# Interface mutations in a minibinder against a bacterial aldolase

A loop isoleucine, hydrophobic among several charged neighbours, marks the site considered here on bacterial 4-hydroxy-4-methyl-2-oxoglutarate aldolase. The binder is a helical protein of 91 residues.

Target sequence: MSFKTADLCDDHHEYVKVNQEVLYSYGKKKRFHGKVSTVKVFEDNVLVLEALESIPEGHVLVVDGGGSRRCALMGDRLAKIAETRGLAGVIIYGCVRDTADIASMDIGVLAIGSSPLKSRKAGKGDRDTIVTFGGLDWLPDEYVYADEDGVIVSEKPLL

Starting binder: SVSERKAREKLRLLAYIKGLSYSSSEEARKASDVLKNRALRFNKELYRKATRALSNGGDVSGLSEDEAEEFTRIMDKIREYLEENFPQFAP

Predicted structure:
Amino acid sequence: MSFKTADLCDDHHEYVKVNQEVLYSYGKKKRFHGKVSTVKVFEDNVLVLEALESIPEGHVLVVDGGGSRRCALMGDRLAKIAETRGLAGVIIYGCVRDTADIASMDIGVLAIGSSPLKSRKAGKGDRDTIVTFGGLDWLPDEYVYADEDGVIVSEKPLL
Amino acid sequence: SVSERKAREKLRLLAYIKGLSYSSSEEARKASDVLKNRALRFNKELYRKATRALSNGGDVSGLSEDEAEEFTRIMDKIREYLEENFPQFAP
């Protein structure tokens, strides 16, 4: 549980993949880790909700939203679901909203920004696939570690 | 060995496919996503080992003979799928 990504990189440098996308922390929990679950969407959050409701406790949901800043993929309702279901966190290559409410939740939330507009509800996208952003591929069931210094991914647990 | 040589050749195809993820073409990026995920679904652990070999300069010594042969078979199927469904990106 207690870890620093810098120490993990020092100990496992040839083994870790390091995210290079700028992500901002919106949740109360600044340090979190877990197994990766993935979803790929574009300006549509139906599969994000479905994943938050169904992926295993302790997982981190990694959302490839295509980097869109036009709308939010997650607001306070979805973040509350993640918190209530005991997920470790949510990492979004896209935007969130209701950031004041999310800031009080005991969950990790990383995103590239915020937007007050809601996303579509058409249900398009894919779950449990490789998603690619930040200079790396995010594979389902790999291990992600996040703190104030960054986000790293490993095929094996580092703790 | 012959299995190692063939596996290294297929690593070049995997590198090409992964490289499409960074193309300015939306069609190329979509092709990369589809092809990578098909390769992963054949054998997740072998996909991870191959990706590691690619990151290590193409060093396939971490693959057993059977793994190198299976990787070659998988990538042959991926090449066939690429040629049928994304012929504009066939190498």

All structures and binding changes are computational predictions, unconfirmed by measurement. Each step mutates the baseline, meaning the best binder so far.

## The polar contacts

Step 1 introduces p.Asp33Trp+p.Asn37Thr on helix 2. Binder Asp33 forms a salt bridge with target Lys40, while binder Asn37 rests against target Thr129 and Ile130 and hydrogen-bonds to the latter's backbone. The variant is predicted to bind much less strongly and is dropped. No reliable complex emerges, and either mutation could be responsible.

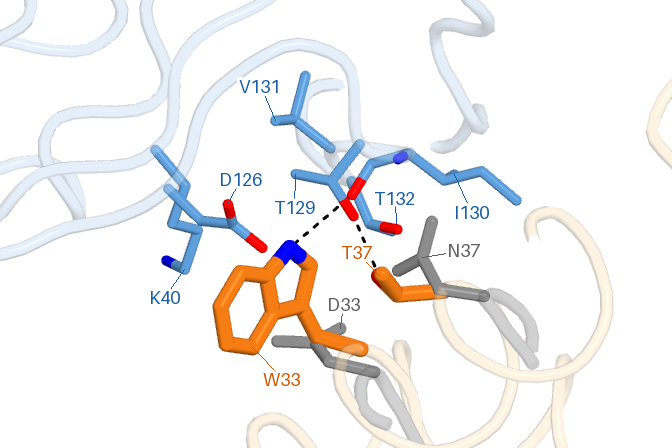
The p.Asp33Trp+p.Asn37Thr sites, with old side chains gray, new ones orange, and target Lys40, Asp126, Thr129, Ile130, Val131 and Thr132 blue. Each close-up shows one of several predicted models, with close polar atoms joined by dashes; the text goes by what most predictions agree on, which may be fewer bonds.

Step 2, p.Arg52Leu, replaces a helix 3 arginine that pairs with target Glu155. The prediction is a far worse binder, and the baseline stays. Its placement is uncertain; plausibly, leucine alone cannot repay the lost salt bridge in this background.

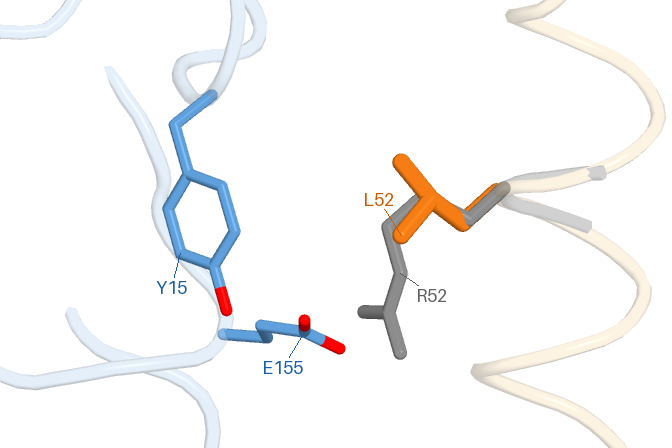
The p.Arg52Leu variant laid onto the earlier pose, with target Tyr15 and Glu155.

Step 3, p.Lys18Arg, alters the helix 1 lysine that bridges to target Asp137. All told, the variant is computed to bind far more weakly and is discarded. The charge is conserved, and without a dependable pose the loss remains unexplained.

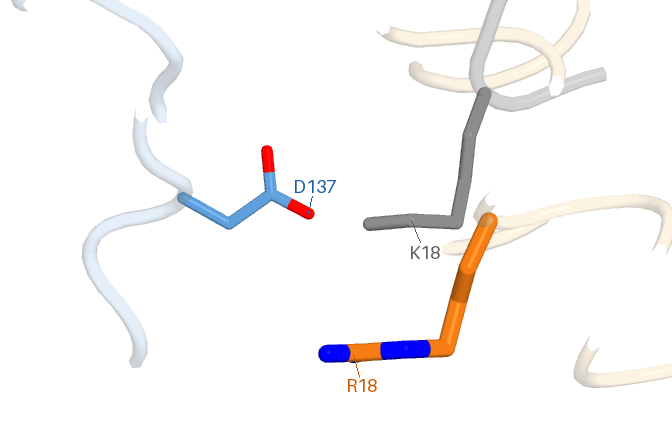
The p.Lys18Arg site beside target Asp137.

Step 4, p.Lys18Tyr+p.Asn37Leu, changes the same lysine and the asparagine lying against target Thr129 and Ile130. With both installed, the binder is expected to prove greatly inferior, so neither is kept. No convincing pose results. Leucine cannot make asparagine's side-chain hydrogen bond, which may contribute.

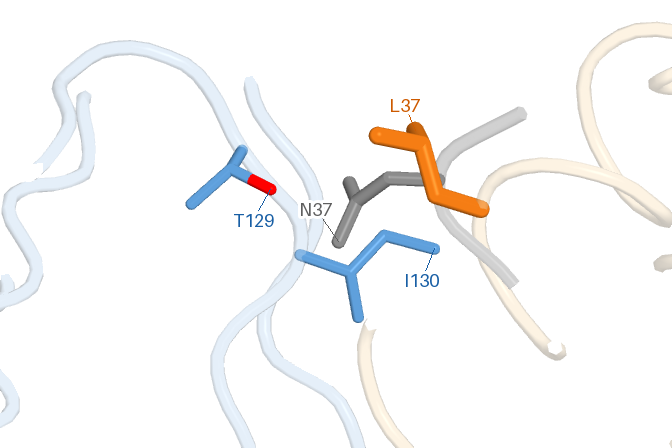
The p.Asn37Leu site with target Thr129 and Ile130.

## Around target Ile130

Step 5, p.Leu40Phe, enlarges a helix 2 residue that sits on target Ile130. Set against the baseline, its predicted binding is far superior, and it becomes the new baseline. Binder Phe40 reaches both Ile130 and Pro140 of the target, suggesting that the ring covers this nonpolar patch more fully. Elsewhere, binder Tyr22 gains packing and a backbone hydrogen bond with target Gly135, binder Lys36 settles against target Asp137, and binder Lys44 loses its salt bridge to target Asp141.

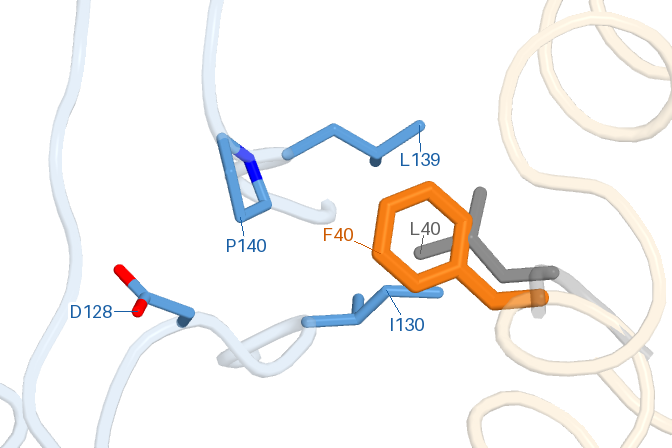
The p.Leu40Phe site with target Asp128, Ile130, Leu139 and Pro140.

Step 6 applies p.Tyr47Ile+p.Arg52Tyr to helix 3. Binder Tyr47 covers target Ile130 and Leu139; binder Arg52 pairs with target Glu155, close to the like charge of target Lys156. If these mutations go ahead, the baseline is predicted to remain much the better binder, so it stands. Binder Ile47 makes no lasting contact, while Tyr52 meets target Tyr15 and Glu155. Binder Lys44 gains a bridge to target Asp128, and binder Arg48 touches target Leu139. These gains apparently cannot offset losing the ring at 47, the charge at 52, or both.

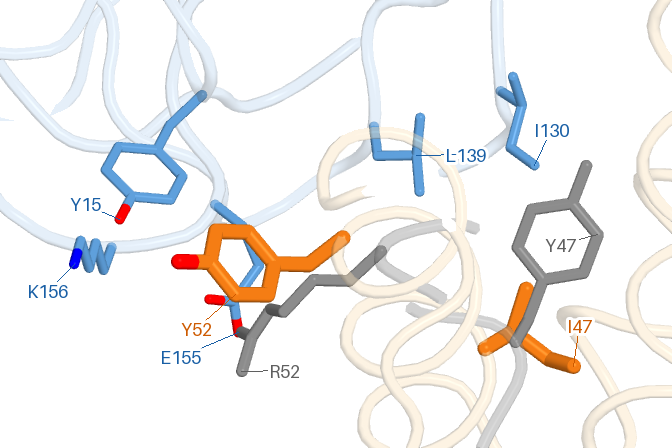
The p.Tyr47Ile+p.Arg52Tyr sites with target Tyr15, Ile130, Leu139, Glu155 and Lys156.

Step 7, p.Ser3Ala+p.Phe40Tyr, changes a helix 1 serine without stable target contacts and the ring on target Ile130 and Pro140. The variant is predicted to bind about as strongly and is not adopted. Binder Tyr40 keeps the same partners and Ala3 stays unengaged, so the added hydroxyl appears tolerated.

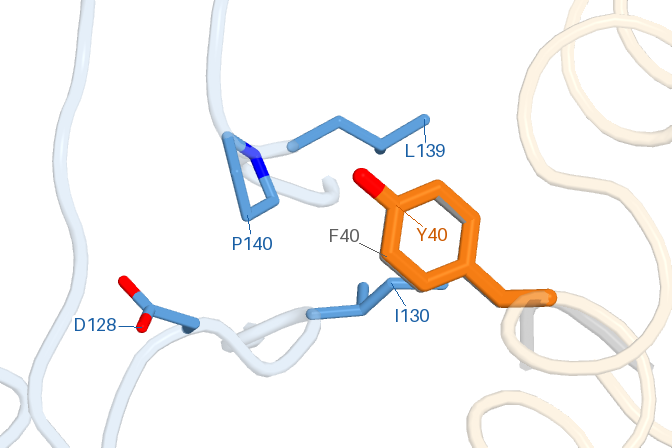
The p.Phe40Tyr site with target Asp128, Ile130, Leu139 and Pro140.

## Target Asp137 and the periphery

Step 8, p.Lys36Tyr, replaces a helix 2 lysine that hydrogen-bonds to target Thr132 and lies against target Asp137 in a salt bridge. The prediction is a much poorer binder, which is set aside. No trustworthy pose is found; a bulky, neutral ring presumably cannot stand in for the flexible, charged side chain.

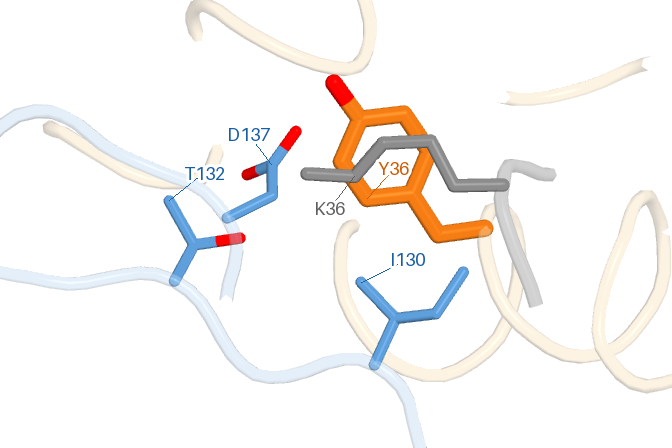
The p.Lys36Tyr site with target Ile130, Thr132 and Asp137.

Step 9 is p.Tyr22Gln+p.Arg48Lys. Binder Tyr22 (helix 1) and Arg48 (helix 3) hydrogen-bond to the target backbone at Gly135 and Pro140, respectively. All told, modelled binding is little different, and the baseline holds. Binder Gln22 disengages, whereas Lys48 keeps its hydrogen bond and touches target Leu139. The contact with target Gly135 seems either dispensable or compensated.

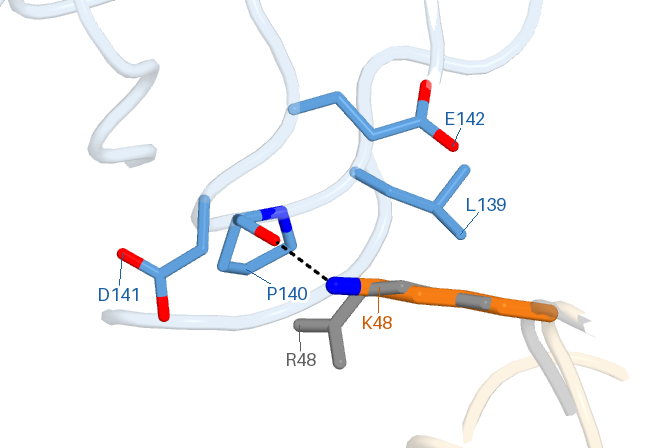
The p.Arg48Lys site with target Leu139, Pro140, Asp141 and Glu142.

Step 10, p.Arg12Lys, concerns a helix 1 residue with no persistent target partner. With lysine installed, the binder is expected to prove roughly equivalent, and the baseline is unchanged. Lysine likewise finds no partner, consistent with a conservative exchange outside the interface.

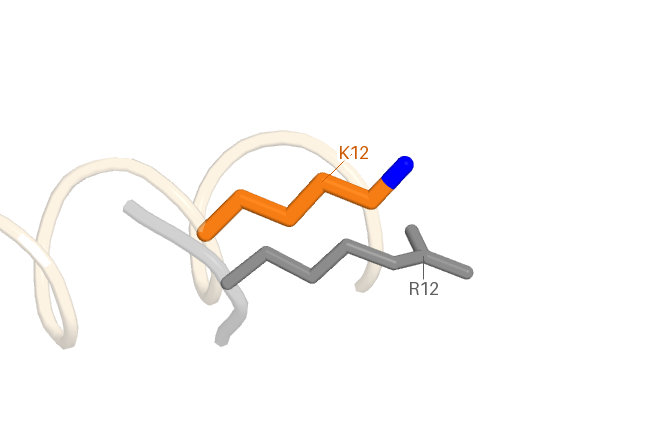
The p.Arg12Lys site, with no target residue near enough to draw.

Step 11, p.Lys18Ala+p.Thr51Ala, shortens the lysine paired with target Asp137 and a helix 3 threonine that grazes target Glu155. Against the baseline, predicted binding is essentially indistinguishable, and neither mutation is retained. Neither alanine engages the target, while binder Arg48 gains contact with target Leu139 and Glu142. The salt bridge from position 18 appears inessential in this background.

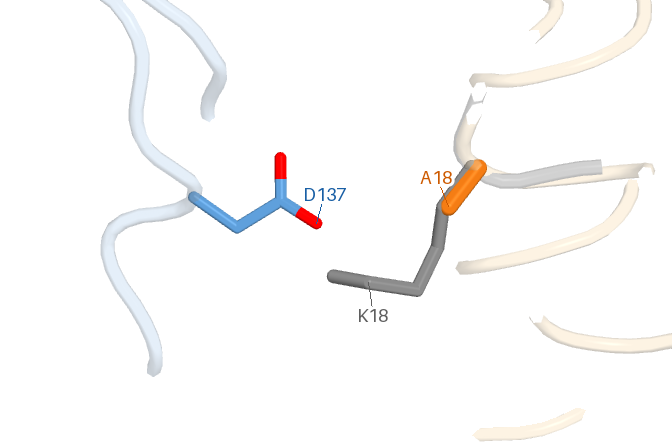
The p.Lys18Ala site beside target Asp137.

## The flanks of the site

Step 12, p.Asn37Tyr+p.Arg52Gln, replaces the binder's hydrogen-bond partner for target Ile130 and its salt-bridge partner for target Glu155. Should the pair go ahead, the baseline is predicted to bind far better, so it remains. The variant cannot be placed reliably, and losing either polar interaction could account for this.

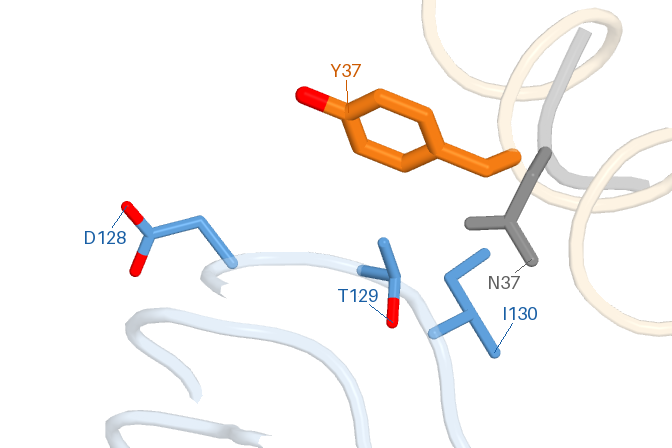
The p.Asn37Tyr site with target Asp128, Thr129 and Ile130.

Step 13, p.Lys18His+p.Arg52Glu, exchanges the basic residues facing target Asp137 and Glu155. The variant is computed to bind much less strongly and is rejected. Its pose is unresolved. Repulsion between binder Glu52 and target Glu155 is plausible, though the histidine may also matter.

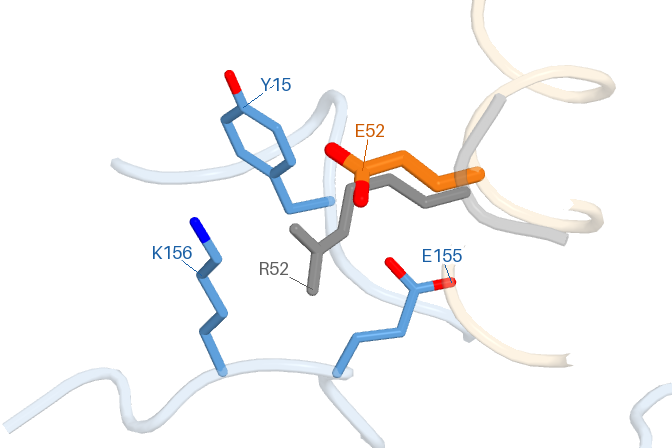
The p.Arg52Glu site, with the variant laid onto the earlier pose beside target Tyr15, Glu155 and Lys156.

Step 14, p.Lys18Ile, changes only the helix 1 partner of target Asp137. The prediction is a neutral change, which is not carried forward. Binder Ile18 merely brushes that aspartate, and binder Arg48 again gains target Leu139 and Glu142. This supports the inference that position 18 need not be charged here.

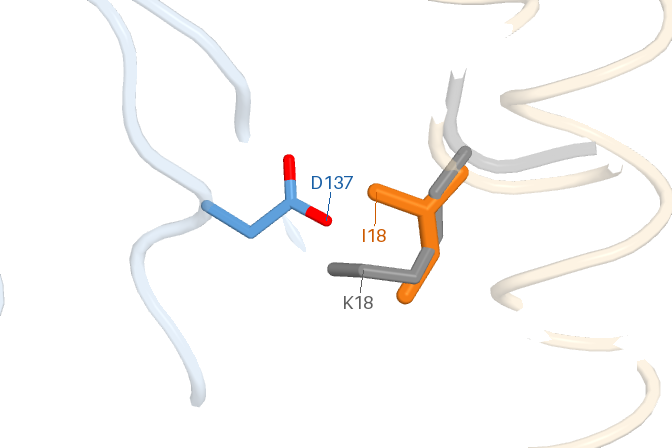
The p.Lys18Ile site beside target Asp137.

Step 15, p.Arg52Leu+p.Asn56Leu, alters the arginine paired with target Glu155 and an unengaged asparagine one turn further along helix 3. All told, the variant is predicted to bind more strongly and becomes the baseline. Both leucines lie against target Tyr15, and binder Leu52 still touches target Glu155. Binder Ser55 also meets target Tyr15, and binder Arg48 gains target Glu142.

A hydrophobic patch around the tyrosine ring seems to replace the salt bridge, perhaps also relieving repulsion from target Lys156. Since p.Arg52Leu fares badly in step 2, its value probably depends on binder Leu56, Phe40 or both.

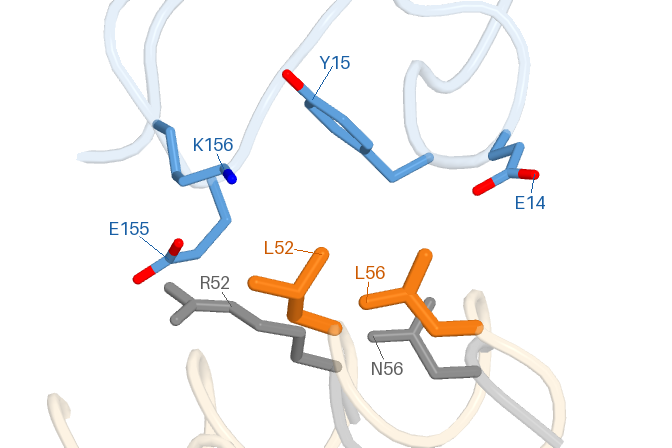
The p.Arg52Leu+p.Asn56Leu sites with target Glu14, Tyr15, Glu155 and Lys156.

## From target Ile130 to Pro140

Step 16, p.Phe40Ser, puts a small polar residue in place of the ring on target Ile130 and Pro140. With serine installed, the binder is expected to prove far inferior, and phenylalanine stays. No credible complex is obtained, probably because serine leaves the nonpolar patch uncovered.

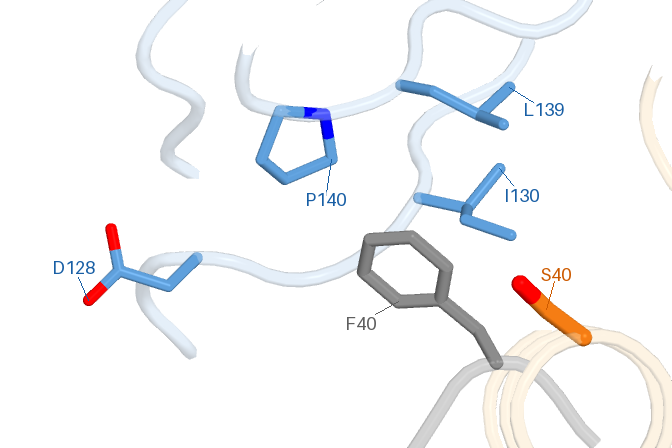
The p.Phe40Ser site with target Asp128, Ile130, Leu139 and Pro140.

Step 17 is p.Asn37Met+p.Arg48Trp. Both original residues hydrogen-bond to the target backbone, at Ile130 and Pro140, and the arginine also lies along target Leu139 and Glu142. Set against the baseline, predicted binding is greatly inferior, and the pair is dropped. The pose is uncertain; lost hydrogen bonds or tryptophan's bulk may be responsible.

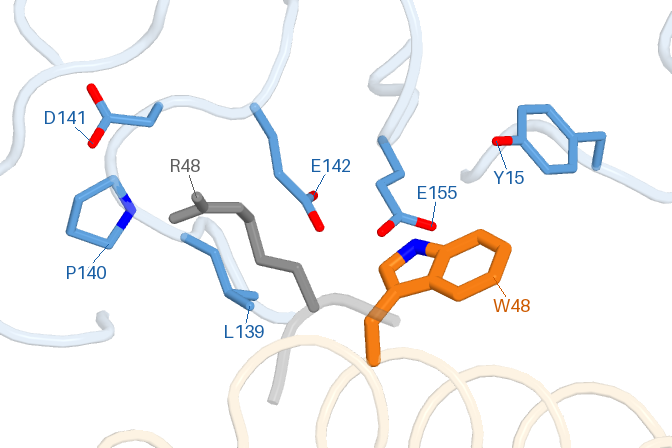
The p.Arg48Trp site with target Tyr15, Leu139, Pro140, Asp141, Glu142 and Glu155.

## The whole interface

The best design, from step 15, carries p.Leu40Phe+p.Arg52Leu+p.Asn56Leu. It has a confidently modelled interface and is predicted to bind far better than the starting binder.

Final binder: SVSERKAREKLRLLAYIKGLSYSSSEEARKASDVLKNRAFRFNKELYRKATLALSLGGDVSGLSEDEAEEFTRIMDKIREYLEENFPQFAP

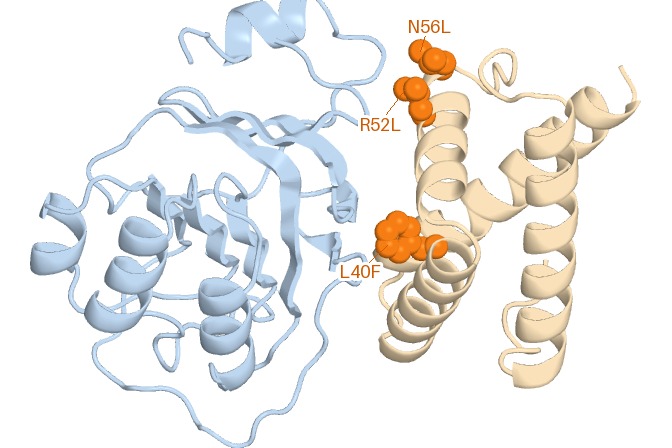
The final complex, with the target pale blue, the binder pale orange and side chains differing from the start as orange spheres.

The predictions favor an aromatic ring at binder position 40, phenylalanine or tyrosine, spanning target Ile130 and Pro140. In that background they also favor paired leucines at binder positions 52 and 56 against target Tyr15. Binder Lys36 is best kept for target Thr132 and Asp137. Keeping binder Asp33, Asn37 and Tyr47 is also prudent, although each is replaced only alongside another mutation. Binder position 48 accepts arginine or lysine for its hydrogen bond to the target backbone.

Binder positions 3, 12, 22 and 51 appear tolerant of the substitutions tried, and position 18 accepts alanine or isoleucine once Phe40 is present. The predictions argue against serine at 40, tyrosine at 36, and, in the starting background, arginine at 18 or a lone leucine at 52. Giving up the salt bridge to target Glu155 is favored only in the design where both leucines reach target Tyr15.